The target is a DUF6908 domain-containing protein: MQTILHILKSAGGWNPGLSLTIDNAPYMPLVIEALDELGPCGLPALSVAHYGEQNGDLMRDPEMCFELSLAGSIADLNPFYYRNDYIGCEQWSRFITGTDYAYVCNLHRQHVSFAKVWDRNLQSQGFAEAFEQQRKQAA

The starting antibody Fv: VH: QVQLVQSGAEVKKPGASVKVSCKAFGYNLNRSYLHWVRQAPGQGLEWVGWIFPYNDTTNYAQKFQGRVTMTRDTSISTAYMELSRLRSDDTAVYYCARMIGYSPMPYIWGQGTMVTVSS VL: DIQMTQSPSSVSASVGDRVTIACRASESVIYKLNWYQQRPGKAPQLLIYAASSLQSGVPSRFSGSGSGTDFTLTINSLQPEDFATYYCQQKHGGSSTFGGGTKLEIK

The predicted pose of the binder on its target:
Amino acid sequence: MQTILHILKSAGGWNPGLSLTIDNAPYMPLVIEALDELGPCGLPALSVAHYGEQNGDLMRDPEMCFELSLAGSIADLNPFYYRNDYIGCEQWSRFITGTDYAYVCNLHRQHVSFAKVWDRNLQSQGFAEAFEQQRKQAA
Amino acid sequence: QVQLVQSGAEVKKPGASVKVSCKAFGYNLNRSYLHWVRQAPGQGLEWVGWIFPYNDTTNYAQKFQGRVTMTRDTSISTAYMELSRLRSDDTAVYYCARMIGYSPMPYIWGQGTMVTVSS
Amino acid sequence: DIQMTQSPSSVSASVGDRVTIACRASESVIYKLNWYQQRPGKAPQLLIYAASSLQSGVPSRFSGSGSGTDFTLTINSLQPEDFATYYCQQKHGGSSTFGGGTKLEIK
């Protein structure tokens, strides 16, 4: 999710309470939020989502959650959660059960693959540029 | 299997401090936020704050800033909430809780600790 | 801190009735809104999380809806065990606040 990493860098990085909504009509808004929970490996975590609406309710289409890893100047987003309310899908590819770390290898691979496709779409749709315009107008 | 067990009831005078403990069983305090919530008799729920396992970062409700301290001792799987300069309106049941999040682990609340502040 | 306004503060209803409880946030919490049921002398029990997701073991007569600032808990066909106090809770942005509560009483 390189598009998300660029947006985070421009926004000043991850912090508790981070909440970004990026409008980019005609596409669904992109919402990026810090989670109120550490990720499965004890790292800062965030949600990335598109929302639809059905009868006044927000529909995640989709939502993914990622752990943010910073190794020196290198940042990485490692998925652990996927949800799509239109198809009734909710998946944890990495999680804590009791005191143990669980890793669902095939599902995690699918989450990584999906995130790559989503990133290409976000790049081609211009979400990084939309965020920069949004921030310049607010300044 | 997952359980939060709190220390017993306390009676304090105004101006004193109280330290409530919350011992975790089958639950890793190093992985999730631990919240503290209080409820005065006949009143609603009030969020006090949380302690975050990453660098023991804390976040307190504005009302409690400067009076509350949340800590952990992971060697005994125990979290603490200390409230200082007690007033009569601090009389409440104090709960520790793991709240629902992005994990299939169940949410859980401690049994509560009654703190009475009276002169 | 985000303020949560819950209404009504109390409601009288009969078994079999439909009851709707509202919760309004002072700013958007997206869908980071939970509903709890509390019986006297007991710790709160989670009913609904993430605005509309039903917690395991909670009867299907409970439902949640809404997003942003306006949220609703609906109880269809009240049962005797549903007479309790209900709270909404926001968990947006790393902080939390509860609504003032709604006491549901038997008519």

All structures and outcomes here are computed predictions, untested by experiment.

How would you characterise the effect of H:phenylalanine 52 to threonine plus H:tyrosine 102 to leucine? (H: and L: mark the antibody's heavy and light chains, each numbered sequentially; target residues have no prefix.) H:Phe52 touches Glu37 and Leu38. H:Tyr102 rests against Leu35, Cys65 and Tyr81 and hydrogen-bonds to Glu63 and, through its backbone, Glu37.

Result: Neutral. Predicted binding is about the same, so the starting design stays. H:Thr52 only grazes Pro16, while H:Leu102 loses Glu63 but keeps its other partners. A new hydrogen bond from H:Tyr33 to the Leu35 backbone may offset the losses.

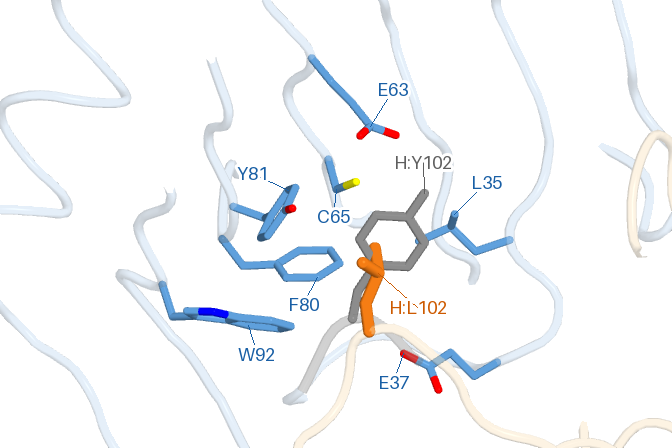
H:tyrosine 102 (gray) to leucine (orange), with target residues including Leu35, Glu63 and Tyr81 in blue. Here and below, any dashes link polar atoms that lie close in one sampled model; the text goes by what most predictions agree on, which may be fewer bonds.

Which is predicted to bind more strongly, the starting design or a variant with H:asparagine 28 to arginine, H:arginine 98 to tryptophan and H:serine 103 to aspartate? H:Asn28 has no stable contact, H:Arg98 salt-bridges Glu37, and H:Ser103 grazes Glu37 and Trp92.

Result: The starting design is predicted to bind far more strongly. The variant cannot be placed reliably, but removing a positive charge and adding a negative one near Glu37 plausibly turns attraction into repulsion.

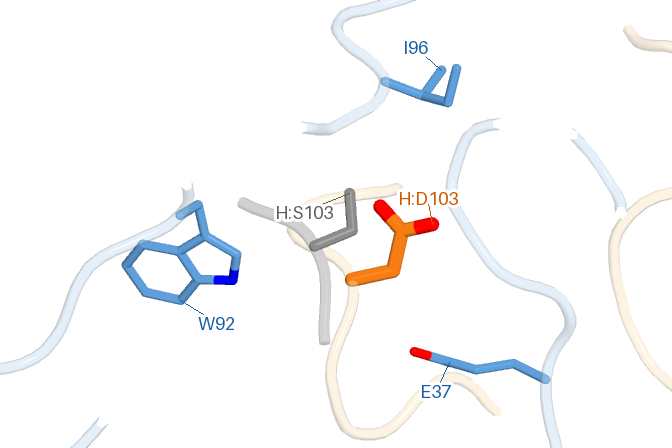
H:serine 103 to aspartate, with target Glu37, Trp92 and Ile96.

How would H:serine 103 to threonine change the interaction, given the serine's light contact with Glu37 and Trp92?

Result: Predicted binding likely wouldn't change, and the serine stays. H:Thr103 presses against Glu37 and hydrogen-bonds to it, without evident benefit.

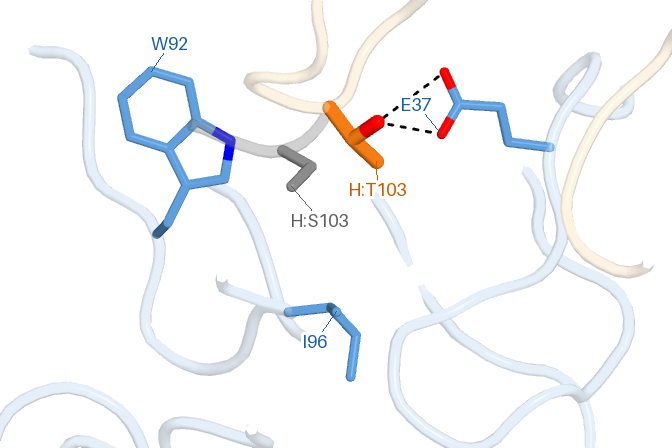
H:serine 103 to threonine, with target Glu37, Trp92 and Ile96.

If H:serine 32 to aspartate and H:proline 53 to threonine were the only differences, would predicted binding remain the same? H:Ser32 brushes Glu37, and H:Pro53 lies against Leu38.

Result: No, it is predicted to fall sharply, and no reliable binding arrangement emerges. Aspartate may repel Glu37, and losing proline may loosen the CDR-H2 loop.

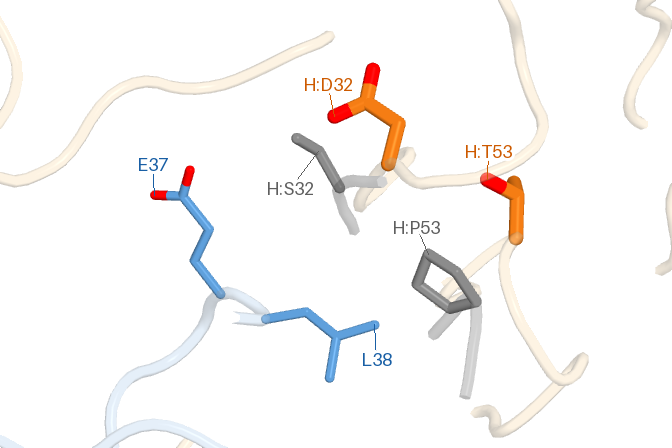
H:serine 32 to aspartate and H:proline 53 to threonine, overlaid on the earlier pose, with target Glu37 and Leu38.

What is the effect of H:tyrosine 33 to methionine plus H:threonine 57 to alanine? H:Tyr33 contacts Asp36 and Glu37, while H:Thr57 has no consistent partner.

Result: Favourable. Predicted binding improves, and both replacements carry forward. H:Met33 lies against Asp36, their backbones hydrogen-bonded, and H:Ala57 meets Pro16, although H:Arg31 loses Pro40 and Ile96. Slimmer side chains may allow a closer fit, but neither can be credited alone.

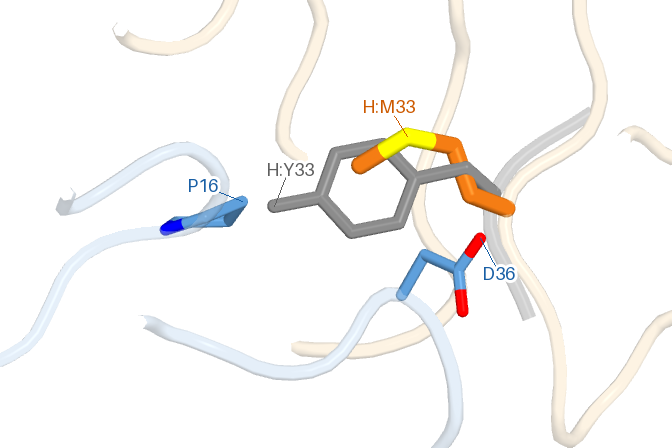
H:tyrosine 33 to methionine, the old binder overlaid on the new pose, with target Pro16 and Asp36.

How does a variant with H:phenylalanine 52 to valine, H:tyrosine 54 to isoleucine and L:isoleucine 30 to serine rank against the best design so far? H:Phe52 now spans Trp14, Pro16, Asp36, Glu37 and Leu38. H:Tyr54 touches Leu38 and Pro44, and L:Ile30 grazes Thr21.

Result: The best design so far is predicted to bind far more strongly. The variant shifts and loses the H:Met33 backbone bond. H:Val52 keeps only Leu38, H:Ile54 disengages, and L:Ser30 skims Glu33 and Tyr51. The branched side chains probably cannot cover the surface the rings did.

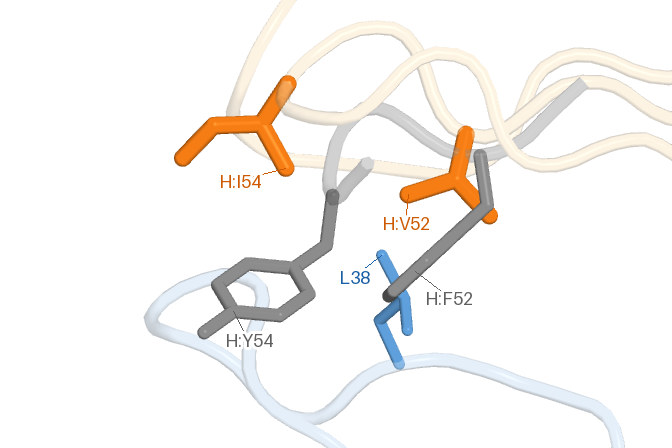
H:phenylalanine 52 to valine and H:tyrosine 54 to isoleucine, the old binder overlaid on the new pose, with target Leu38.

How would H:glycine 101 to serine change the interaction? The glycine just reaches Asp36.

Result: It is predicted to weaken it. H:Ser101 also just reaches Asp36, and contacts elsewhere give no clear explanation. The loop may need glycine's flexibility.

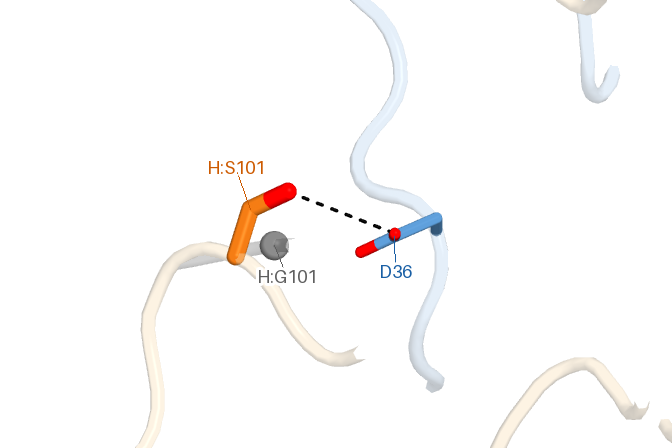
H:glycine 101 to serine, with target Asp36.

Would modelled binding remain the same with H:tryptophan 50 to methionine, H:proline 53 to tryptophan and H:arginine 98 to asparagine? H:Trp50 touches Pro16, H:Pro53 touches Leu38, and H:Arg98 pairs with Glu37.

Result: No, it is expected to decrease. The antibody shifts, and none of the new residues holds a contact. Losing the salt bridge and the nonpolar packing could both contribute.

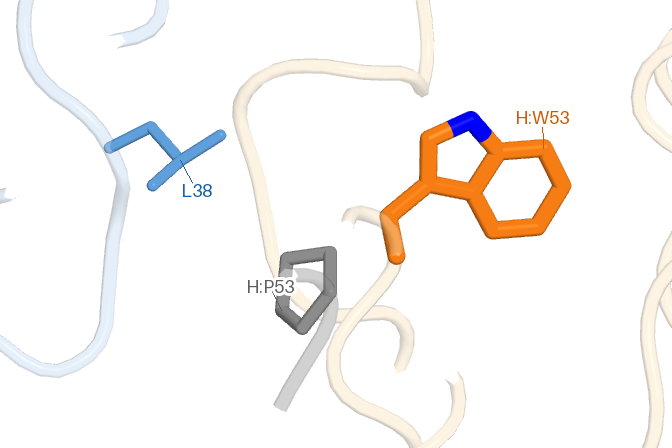
H:proline 53 to tryptophan, with target Leu38.

What effect does L:lysine 32 to arginine have? The lysine lies against Glu33 and forms a salt bridge with it.

Result: Neutral. Modelled binding is essentially unaltered, and the lysine stays. L:Arg32 keeps the bridge, suggesting that either positive side chain serves.

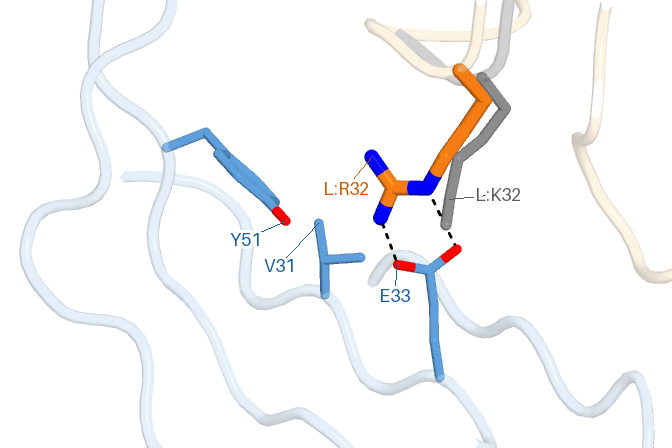
L:lysine 32 to arginine, with target Val31, Glu33 and Tyr51.

Which is expected to bind more strongly, the best design so far or a variant with L:alanine 50 to leucine? The alanine has no lasting target contact.

Result: Neither; they look equivalent in the prediction, and the alanine stays. L:Leu50 reaches Leu58, but this hydrophobic contact apparently adds little.

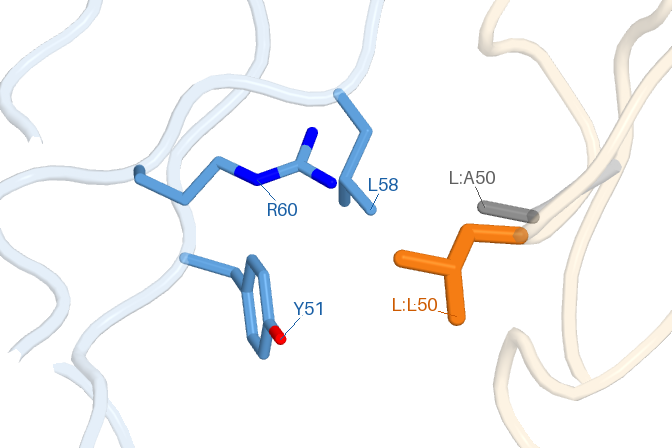
L:alanine 50 to leucine, with target Tyr51, Leu58 and Arg60.

How would H:phenylalanine 52 to leucine alone change the interaction? The ring touches Trp14, Pro16 and Asp36 through Leu38.

Result: It is expected to weaken it. H:Leu52 keeps only Pro16, while H:Pro53 loses Leu38 and H:Tyr54 loses Pro44. The ring seems to seat this loop in the current design. Threonine's earlier tolerance came alongside another replacement, in a design where the ring reached less of the target.

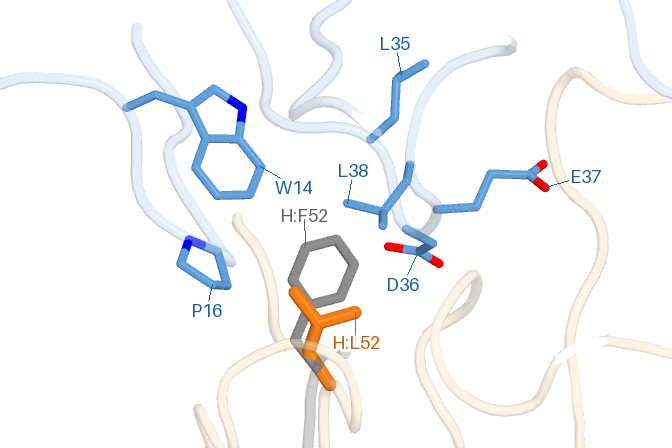
H:phenylalanine 52 to leucine, with target Trp14, Pro16 and Leu35 through Leu38.

If H:tyrosine 102 to phenylalanine were the only difference, would predicted binding remain the same? The tyrosine now contacts Leu35, Glu37 and Phe80.

Result: No, predicted binding increases, and the replacement is kept. H:Phe102 nestles among Leu35, Cys65, Phe80, Tyr81 and Trp92, and its backbone hydrogen-bonds to Asp36. This largely hydrophobic pocket probably prefers a ring without the hydroxyl, which by this stage has no bond to Glu63.

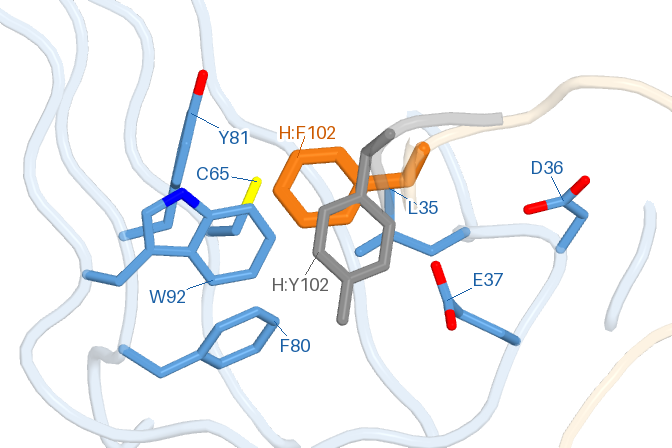
H:tyrosine 102 to phenylalanine, with target Leu35, Asp36, Cys65, Phe80, Tyr81 and Trp92.

How would you characterise H:methionine 105 to glutamate, L:lysine 32 to arginine and L:histidine 92 to arginine together? H:Met105 has no stable contact, L:Lys32 pairs with Glu33, and L:His92 brushes Ser19.

Result: Favourable. Computed binding improves, and all three carry forward. L:Arg92 hydrogen-bonds to Ser19 and Thr21, L:Arg32 keeps the salt bridge and adds a hydrogen bond to Tyr51, and H:Glu105 stays unengaged. Since L:Arg32 alone looks neutral in an earlier design, the longer reach of L:Arg92 is a plausible cause, though no variant isolates it.

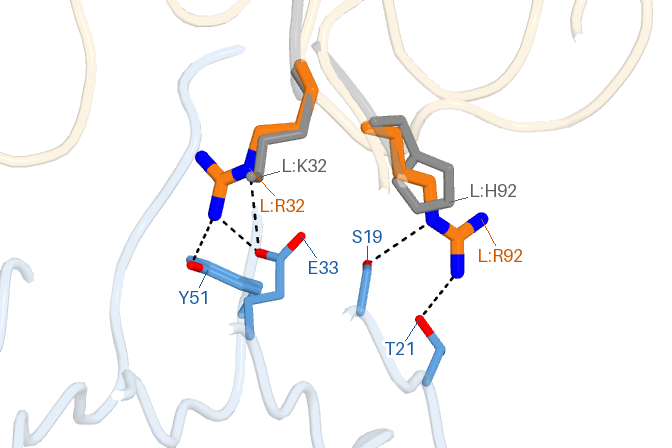
L:histidine 92 to arginine and L:lysine 32 to arginine, with target Ser19, Thr21, Glu33 and Tyr51.

How does H:arginine 31 to asparagine plus H:methionine 99 to histidine rank against the best design so far? H:Arg31 hydrogen-bonds to the backbone of Leu38 and Gly39, and H:Met99 grazes Asp36.

Result: The best design so far is predicted to bind far more strongly. H:Asn31 keeps only a backbone-to-backbone bond with Leu38, H:His99 meets Glu37, and H:Phe102 loses its Asp36 bond. Asparagine is probably too short to stand in for arginine, and histidine may disturb CDR-H3.

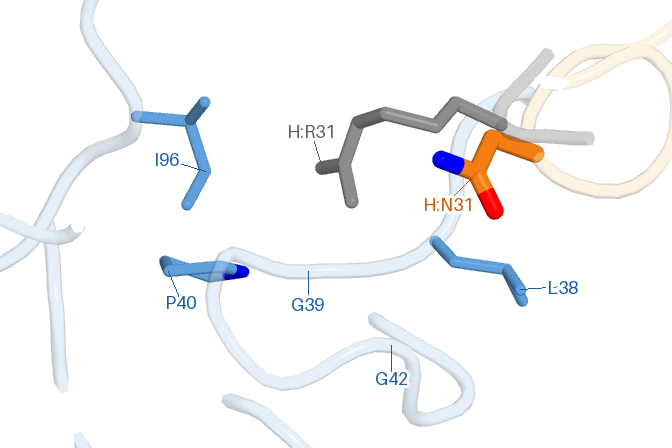
H:arginine 31 to asparagine, with target Leu38, Gly39 and Pro40.

The overall best design, predicted to bind far better than the start, carries H:Met33, H:Ala57, H:Phe102, H:Glu105, L:Arg32 and L:Arg92: VH: QVQLVQSGAEVKKPGASVKVSCKAFGYNLNRSMLHWVRQAPGQGLEWVGWIFPYNDATNYAQKFQGRVTMTRDTSISTAYMELSRLRSDDTAVYYCARMIGFSPEPYIWGQGTMVTVSS VL: DIQMTQSPSSVSASVGDRVTIACRASESVIYRLNWYQQRPGKAPQLLIYAASSLQSGVPSRFSGSGSGTDFTLTINSLQPEDFATYYCQQKRGGSSTFGGGTKLEIK

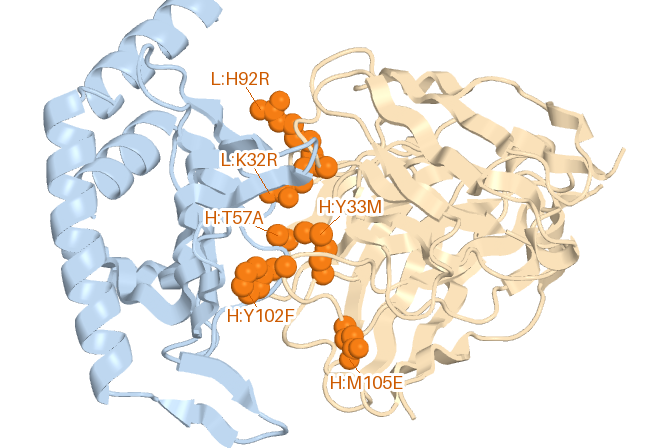
The final complex, target pale blue and binder pale orange, with the changed side chains as orange spheres.

The predictions favour a binder that grips the target loop from Leu35 to Gly39, with a positive charge at H:98 for Glu37, a long hydrogen-bond donor at H:31 for the backbone, and H:Met33 against Asp36. They favour phenylalanine at H:102 for the hydrophobic pocket, and rings at H:50, H:52, H:53 and H:54, joined by a small H:Ala57, over Trp14, Pro16, Leu38 and Pro44. On the light chain, they favour a positive charge at L:32 for Glu33 and probably arginine at L:92 for Ser19 and Thr21.

They disfavour leucine at H:52 and serine at H:101. Less certainly, because the replacements come in groups, they also disfavour acidic residues near Glu37 and the loss of H:Arg31, H:Pro53 or H:Arg98. An extra contact alone need not improve predicted binding.